Designing a helical minibinder against a toxin

A lone tryptophan sits in a loop at the binding site of the target, a toxin. The site also includes a helix bearing arginine, lysines and an isoleucine, followed by a loop with two tyrosines and a histidine. Every structure and binding verdict here comes from computation, and none from experiment.

The toxin sequence, possibly one domain of the protein, is: MKLITLSPVFYERYRGCEEILIKQTRPYVCLAVKVDGVTFAIPFRHHIPHKWAFFTVGEAGLDYSKAVVISEWRFINSSTPTIEQEEFNILKGKDALITNGMRKFLIAYRNAVKYPDNKHYDMIRSCSSLQYFHRELRIR

The 65-residue binder starts as: MSKLFYTEEDEEFDREIDRKLDKIMEIINELSKSGDKKVQKAAFKLIDIFDDLQAAVELAQEERR

The predicted pose of the binder on its target:
Amino acid sequence: MKLITLSPVFYERYRGCEEILIKQTRPYVCLAVKVDGVTFAIPFRHHIPHKWAFFTVGEAGLDYSKAVVISEWRFINSSTPTIEQEEFNILKGKDALITNGMRKFLIAYRNAVKYPDNKHYDMIRSCSSLQYFHRELRIR
Amino acid sequence: MSKLFYTEEDEEFDREIDRKLDKIMEIINELSKSGDKKVQKAAFKLIDIFDDLQAAVELAQEERR
């Protein structure tokens, strides 16, 4: 389990990306996972309004739809963030489950792009932070 | 023969499976454009199940490498 926060360098590089969760003065705590050779930082949110998440407490959890791609070491702060013991206990031993959840979302996102007229994917297509990482994800 | 290593035959099998999955998704996508709301709703449910299938196939393919 690898908890990280995103650096000011990351937020400057992706300045103006409205669907990236942004709190430069209070960095989001993220879980780093690797899917198909790509490292994702999956942010914790308190109120996730959709199913594409690993839920921890209530509506809080890891929001797969807001994941970002970590392509440079400079995007991650050197300090390791802490989380509440309750959150840690829920996450412990869940790396494979969360990685698979991220894989499922990535598949749905690729299909959303591949089939732009499919209304099932409208929310994913417009609201996911993955729209800013097509080059890293090898999406046309 | 033992499957100690990922061979060219394994790679071809995986590509064929991926090709078949793409064809299935194309069909599901066409059904999801139906003017009939019952057909459209059923197609959306099938997409959710198909996402699970794709993930399971990807995991199985990774475990063989």

The binder presents two helices, with positions 18 to 32 in the first and 44 to 62 in the second. Residues numbered above 65 belong to the toxin, and lower numbers belong to the binder unless stated otherwise. Each variant is made from, and compared with, the best design so far, called the parent sequence.

Glu58Gln, in the second helix, makes the design more likely to bind, by the model. The glutamate packs against Arg103 and Ile107 and forms a salt bridge with Arg103, but also lies near the toxin's negative Asp36. Glutamine still rests against Arg103 and hydrogen-bonds to it. Relief from repulsion plausibly outweighs the lost salt bridge, and Gln58 is carried forward.

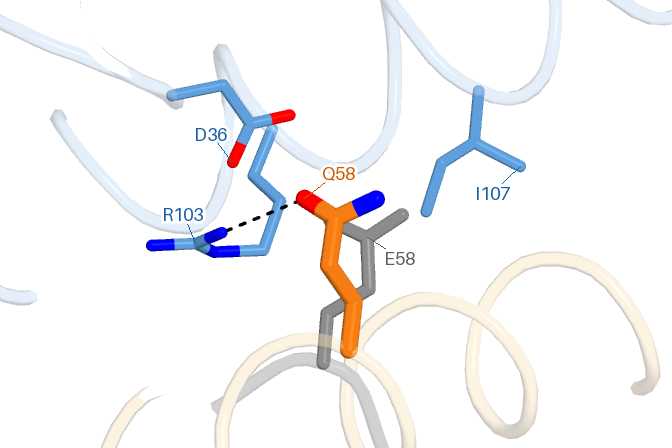
Glu58Gln is shown with the old side chain in gray, the new one in orange, and toxin residues Asp36, Arg103 and Ile107 in blue. Only one of the repeated predictions is pictured each time, with dashes for its possible hydrogen bonds; some don't hold up in repeat predictions, and the text doesn't count them.

Asp48Trp + Gln54Phe is far less likely to bind, by the model, and is dropped. In the parent sequence, Asp48 pairs with the toxin's Lys51 and hydrogen-bonds to His120, while Gln54 touches Ile107 and hydrogen-bonds to Asn111. The variant cannot be placed reliably, so blaming lost polar contacts or bulky rings is conjecture.

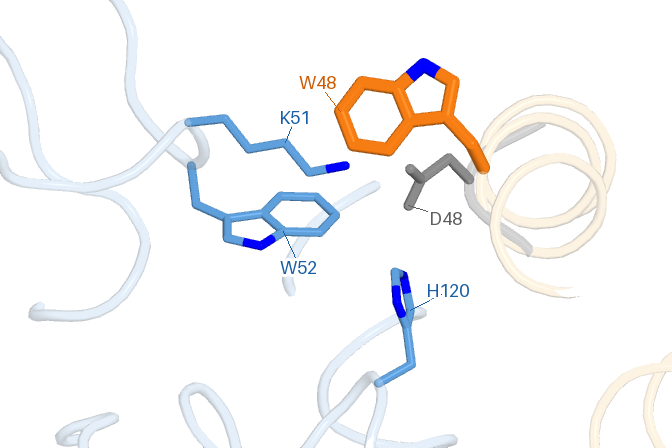
Asp48Trp is laid onto the earlier design's pose beside toxin residues Lys51, Trp52 and His120.

With Asn29His + Asp51Leu, the model finds binding more likely. Histidine keeps the asparagine's contact with Tyr115 and hydrogen bond to Asn118, and adds packing against Asn118. At position 51, an aspartate that only grazes the toxin gives way to a leucine nestled against its Trp52, Ile107 and Ala108. A nonpolar side chain should suit that patch, though the two mutations' effects cannot be separated. Both are kept.

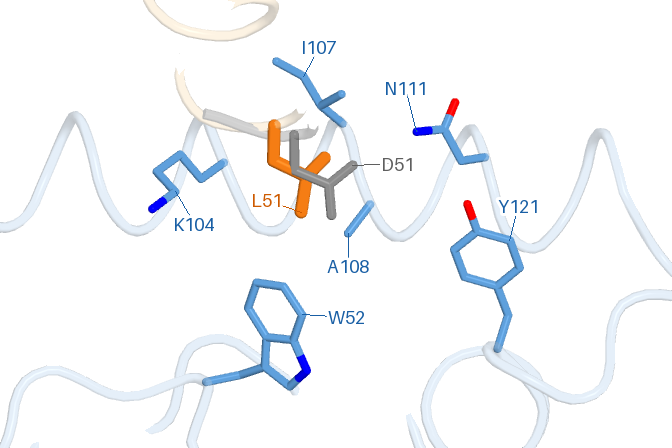
Asp51Leu appears among toxin residues including Trp52, Ile107 and Ala108.

Phe50Asn + Gln54Met + Leu59Ala is predicted to be more likely to bind, and becomes the parent sequence. Position 50 has no lasting toxin contact in either form, 54 stays against Ile107, and 59 stays against Arg103. Elsewhere, Asp52 gains packing on Lys104, while Met25 leaves Tyr115 and Leu51 leaves the toxin's Trp52. These contacts do not clearly explain the gain.

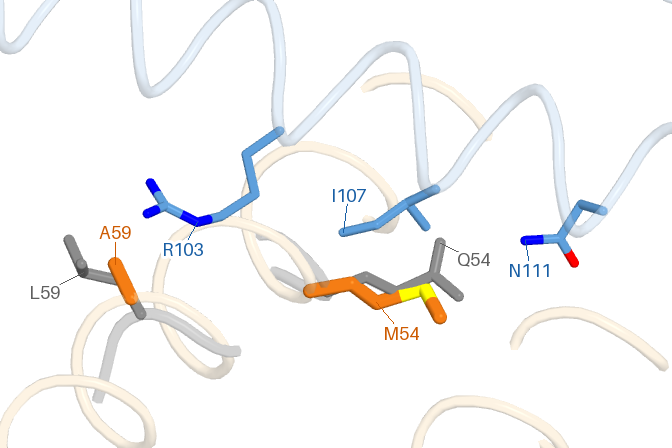
Gln54Met + Leu59Ala is drawn with toxin residues Arg103, Ile107 and Asn111.

Ser32Arg + Asp52His + Ala59Thr leaves the design far less likely to bind in the model, and is discarded. Beforehand, Ser32 only brushes Asn118, Asp52 forms a salt bridge with Lys104, and Ala59 lies against Arg103. No dependable arrangement emerges for the variant. Removing an acid beside a lysine may hurt, but any of the three mutations could be responsible.

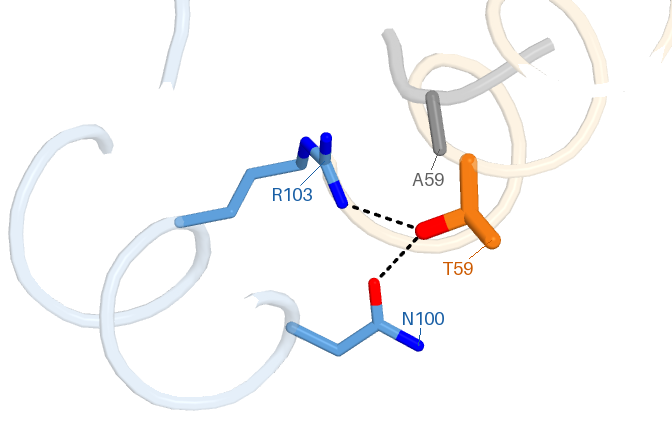
Ala59Thr is shown beside toxin residues Asn100 and Arg103.

For Asp22Arg + His29Asn + Ala55Leu, the model makes binding far less likely, so the parent sequence stands. There, Asp22 skims Lys114 and Tyr115, His29 now lies against Tyr115 and Tyr121 with a hydrogen bond to the latter, and Ala55 meets Arg103 and Lys104. The variant's placement is uncertain. Positive charge near Lys114, loss of the histidine ring and crowding at 55 are all possible causes.

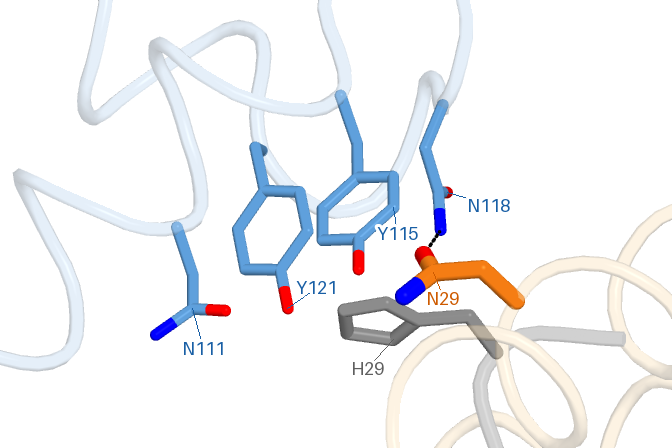
His29Asn appears with toxin residues Asn111, Tyr115, Asn118 and Tyr121.

Glu26Asp + His29Asn + Gln58Glu is less likely to bind, by the model, and is not kept. Where Glu26 hardly reaches Tyr115, Asp26 hydrogen-bonds to it and pairs with Lys114. Asn29 hydrogen-bonds to Asn118 and Tyr121 but lacks histidine's packing on Tyr121, and Glu58 recovers its salt bridge with Arg103. Added polar contacts thus guarantee nothing, and undoing two earlier mutations may cost more than they return.

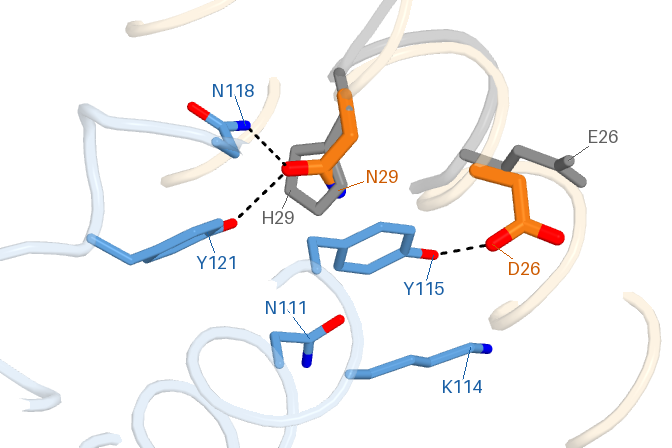
Glu26Asp + His29Asn is shown near toxin residues including Lys114, Tyr115, Asn118 and Tyr121.

Asp22Glu + Glu26Asp leaves the predicted likelihood of binding about the same. Both positions go from glancing contact to salt bridges with Lys114, and Asp26 also hydrogen-bonds to Tyr115. Such pairs may bring little because charged groups must give up favorable contact with water to form them. The parent sequence is unchanged.

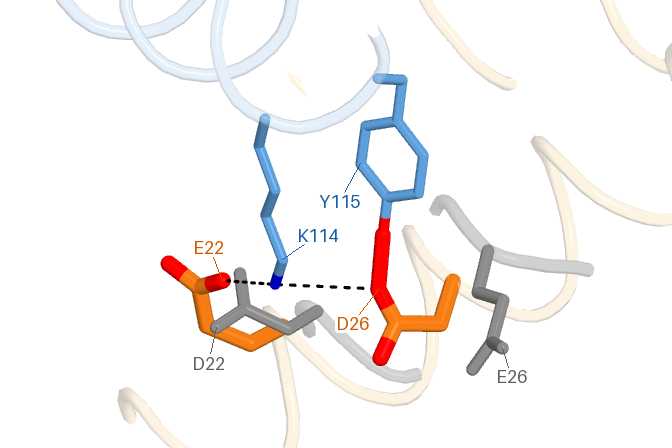
Asp22Glu + Glu26Asp is drawn beside toxin residues Lys114 and Tyr115.

His29Ser + Met54Phe comes out far less likely to bind in the model, and is set aside. Serine hydrogen-bonds to Asn118 but loses histidine's contacts with both tyrosines. Phenylalanine meets Ile107 as methionine does, while Asp52 stops packing against Lys104. The lost tyrosine contacts are a plausible cause, although a rigid ring at 54 may also contribute.

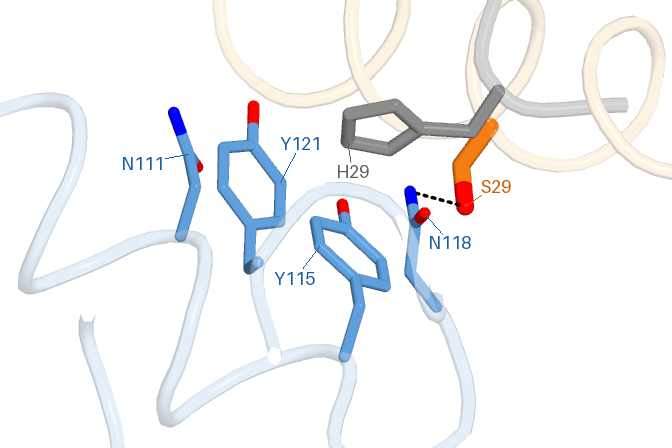
His29Ser is shown with toxin residues Asn111, Tyr115, Asn118 and Tyr121.

Glu26Asp alone is about as likely to bind as the parent sequence, by the model. The shorter acid turns a faint touch on Tyr115 into a hydrogen bond, and Gln58 picks up contact with Ile107. The mutation is not adopted, but its neutrality suggests that the earlier decline with Glu26Asp + His29Asn + Gln58Glu comes from position 29, position 58 or both.

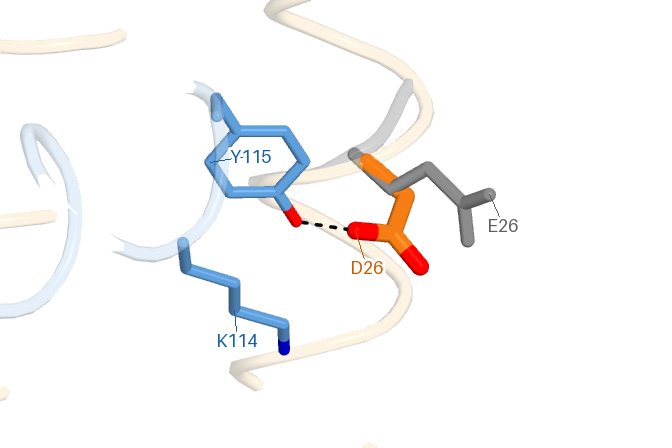
Glu26Asp appears next to toxin residues Lys114 and Tyr115.

Asp18Asn + Phe44Tyr gives a design that the model considers more likely to bind, and both mutations are retained. Position 18 makes no consistent toxin contact before or after, and either ring at 44 rests on His120. The new contact is elsewhere, a salt bridge from the binder's terminal Arg65 to the toxin's Asp36. The mutated residues' own contacts leave the gain unexplained.

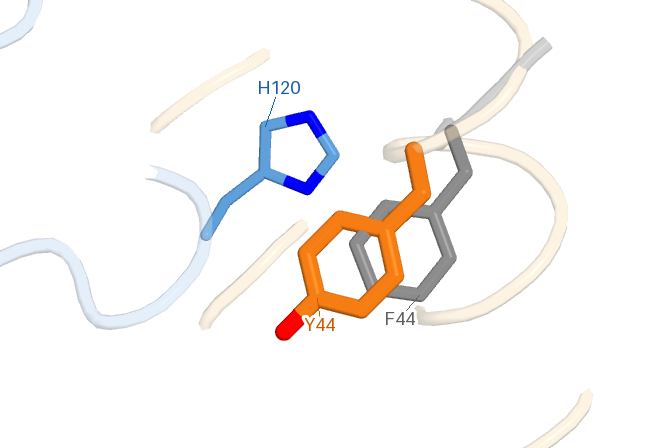
Phe44Tyr is shown beside the toxin's His120.

After Ala55Leu + Gln58Lys, binding is far less likely, by the model, and neither mutation stays. Leucine extends alanine's contacts with Arg103 and Lys104 to Asn100 and Ile107. Lysine pairs with the toxin's Asp36 while remaining against positive Arg103. Meanwhile, His29 loses its hydrogen bond to Tyr121 and Asp48 its salt bridge with Lys104, suggesting that the extra bulk or charge shifts the whole binder.

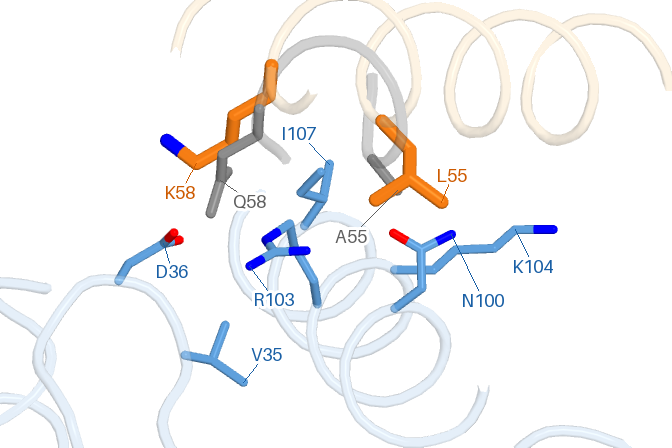
Ala55Leu + Gln58Lys is drawn among toxin residues including Asp36, Asn100, Arg103 and Lys104.

Leu51Trp + Ala59Trp is computed to be far less likely to bind, and is rejected. The binder's Trp51 keeps leucine's contacts with Lys104, Ile107 and Ala108 and adds the toxin's Trp52 and Tyr121. Trp59 reaches beyond Arg103 to Ala96 and Asn100. However, His29 parts from Asn111 and Ile47 from His120, so accommodating these large rings may disturb the fit elsewhere.

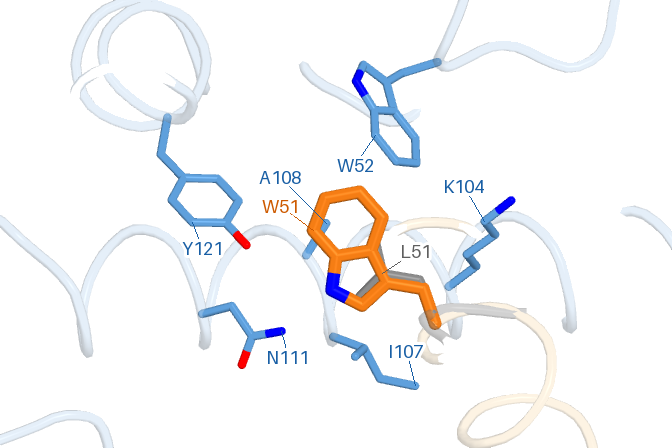
Leu51Trp appears among toxin residues including Trp52, Lys104, Ile107 and Tyr121.

Met54Gln + Ala55Glu + Ala56Ser makes binding less likely in the model, and the parent sequence holds. Position 54 still touches Ile107, and Ser56 loses alanine's faint contact with Asn100. Glu55 adds packing on Asn100 and a salt bridge with Arg103, while Gln58 moves from Arg103 to Ile107. The favorable charge may partly offset a cost of enlarging position 55.

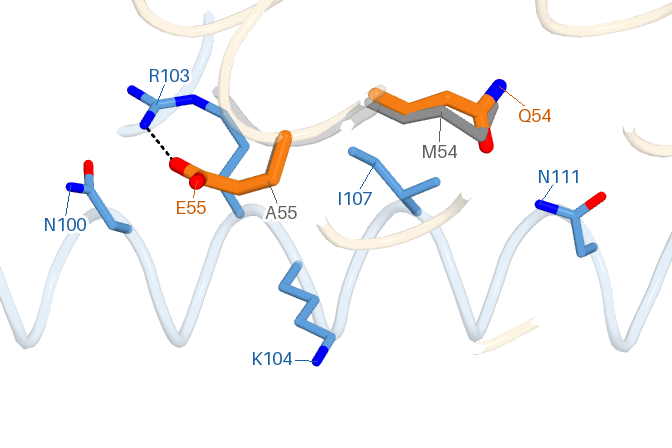
Met54Gln + Ala55Glu is shown with toxin residues including Asn100, Arg103, Lys104 and Ile107.

His29Val + Asp52Ser + Glu62Trp is far less likely to bind, according to the model, and goes no further. Valine touches Tyr115 and Asn118 but loses histidine's hold on Asn111 and Tyr121. Ser52 offers Lys104 a hydrogen bond in place of a salt bridge. Trp62 lies against the toxin's Asp36 and Gly37, removing a like-charge encounter but also the salt bridge to Arg103, and Arg65 loses its own bridge. Several of these losses could contribute.

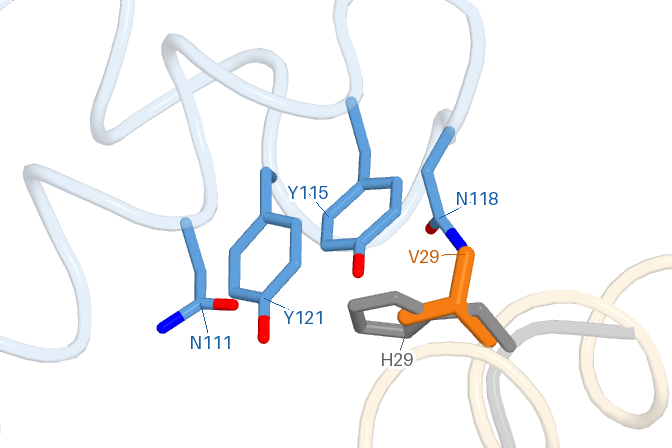
His29Val is drawn with toxin residues Asn111, Tyr115, Asn118 and Tyr121.

With Ile47Thr + Ala55Phe, the design is predicted to be far less likely to bind, and the pair is dropped. Threonine keeps isoleucine's contact with His120, adds Tyr121 and hydrogen-bonds to Asn118. Phe55 spreads onto Asn100 and Ile107, while His29 loses Asn111 and Tyr121. The resemblance to Ala55Leu + Gln58Lys suggests that bulk at 55 unseats the first helix, though neither variant isolates that effect.

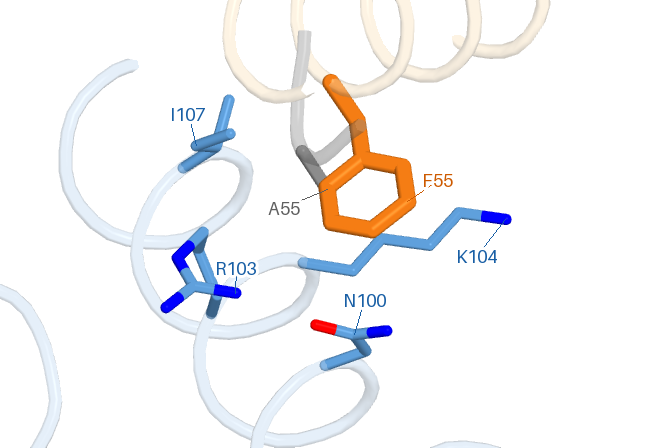
Ala55Phe appears beside toxin residues Asn100, Arg103, Lys104 and Ile107.

Asp22Ala + His29Arg + Leu51Ile makes binding far less likely, by the model, and is not carried forward. Asp22 is only marginally engaged in the parent sequence, whereas His29 meets Asn111 and both tyrosines, and Leu51 rests on Lys104, Ile107 and Ala108. A long, charged arginine or a differently branched isoleucine might fit poorly, but the variant yields no trustworthy pose in which to check.

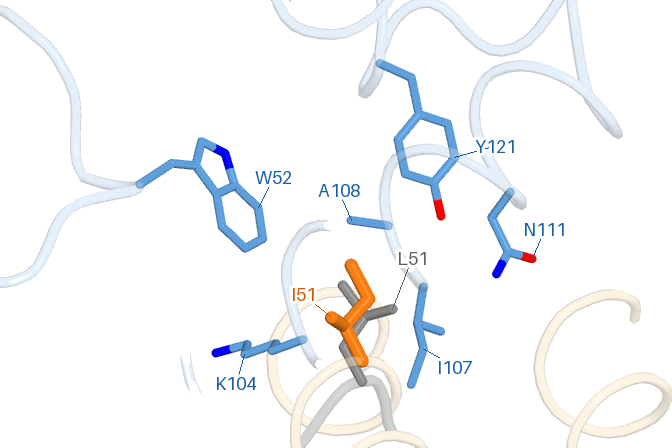
Leu51Ile is laid onto the earlier design's pose among toxin residues including Trp52, Lys104, Ile107 and Ala108.

The best design overall carries Asp18Asn + Asn29His + Phe44Tyr + Phe50Asn + Asp51Leu + Gln54Met + Glu58Gln + Leu59Ala. By the model, it is far more likely to bind than the starting design, and its interface is predicted with confidence.

Its sequence is: MSKLFYTEEDEEFDREINRKLDKIMEIIHELSKSGDKKVQKAAYKLIDINLDLMAAVQAAQEERR

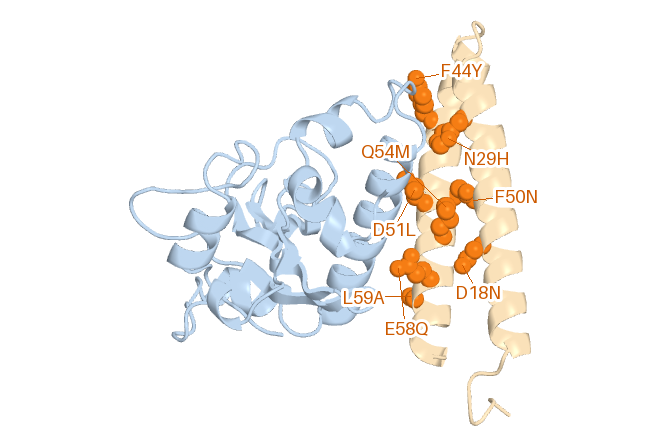
The final complex shows the toxin in pale blue and the binder in pale orange, with side chains that differ from the start as orange spheres.

For this toxin, the predictions favor a moderately sized nonpolar center, with Leu51 against Lys104, Ile107 and Ala108, Met54 against Ile107, and alanines at 55 and 59 beside Arg103. At the toxin's aromatic loop, they favor His29 against both tyrosines, accompanied by Ser32 hydrogen-bonding to Asn118 and by Tyr44 and Ile47 on His120. Acids at 48, 52 and 62 meet the toxin's Lys51, Lys104 and Arg103, and Arg65 pairs with its Asp36. Position 58, within reach of both positive and negative toxin residues, fares best as neutral glutamine.

Only that glutamine's benefit is shown by a single mutation, so the other preferences are inferences. Extra polar contacts from 22 and 26 bring no clear predicted gain. The predictions argue against enlarging position 55, replacing His29, removing the paired acids, or adding large aromatic side chains along the second helix from 48 to 62.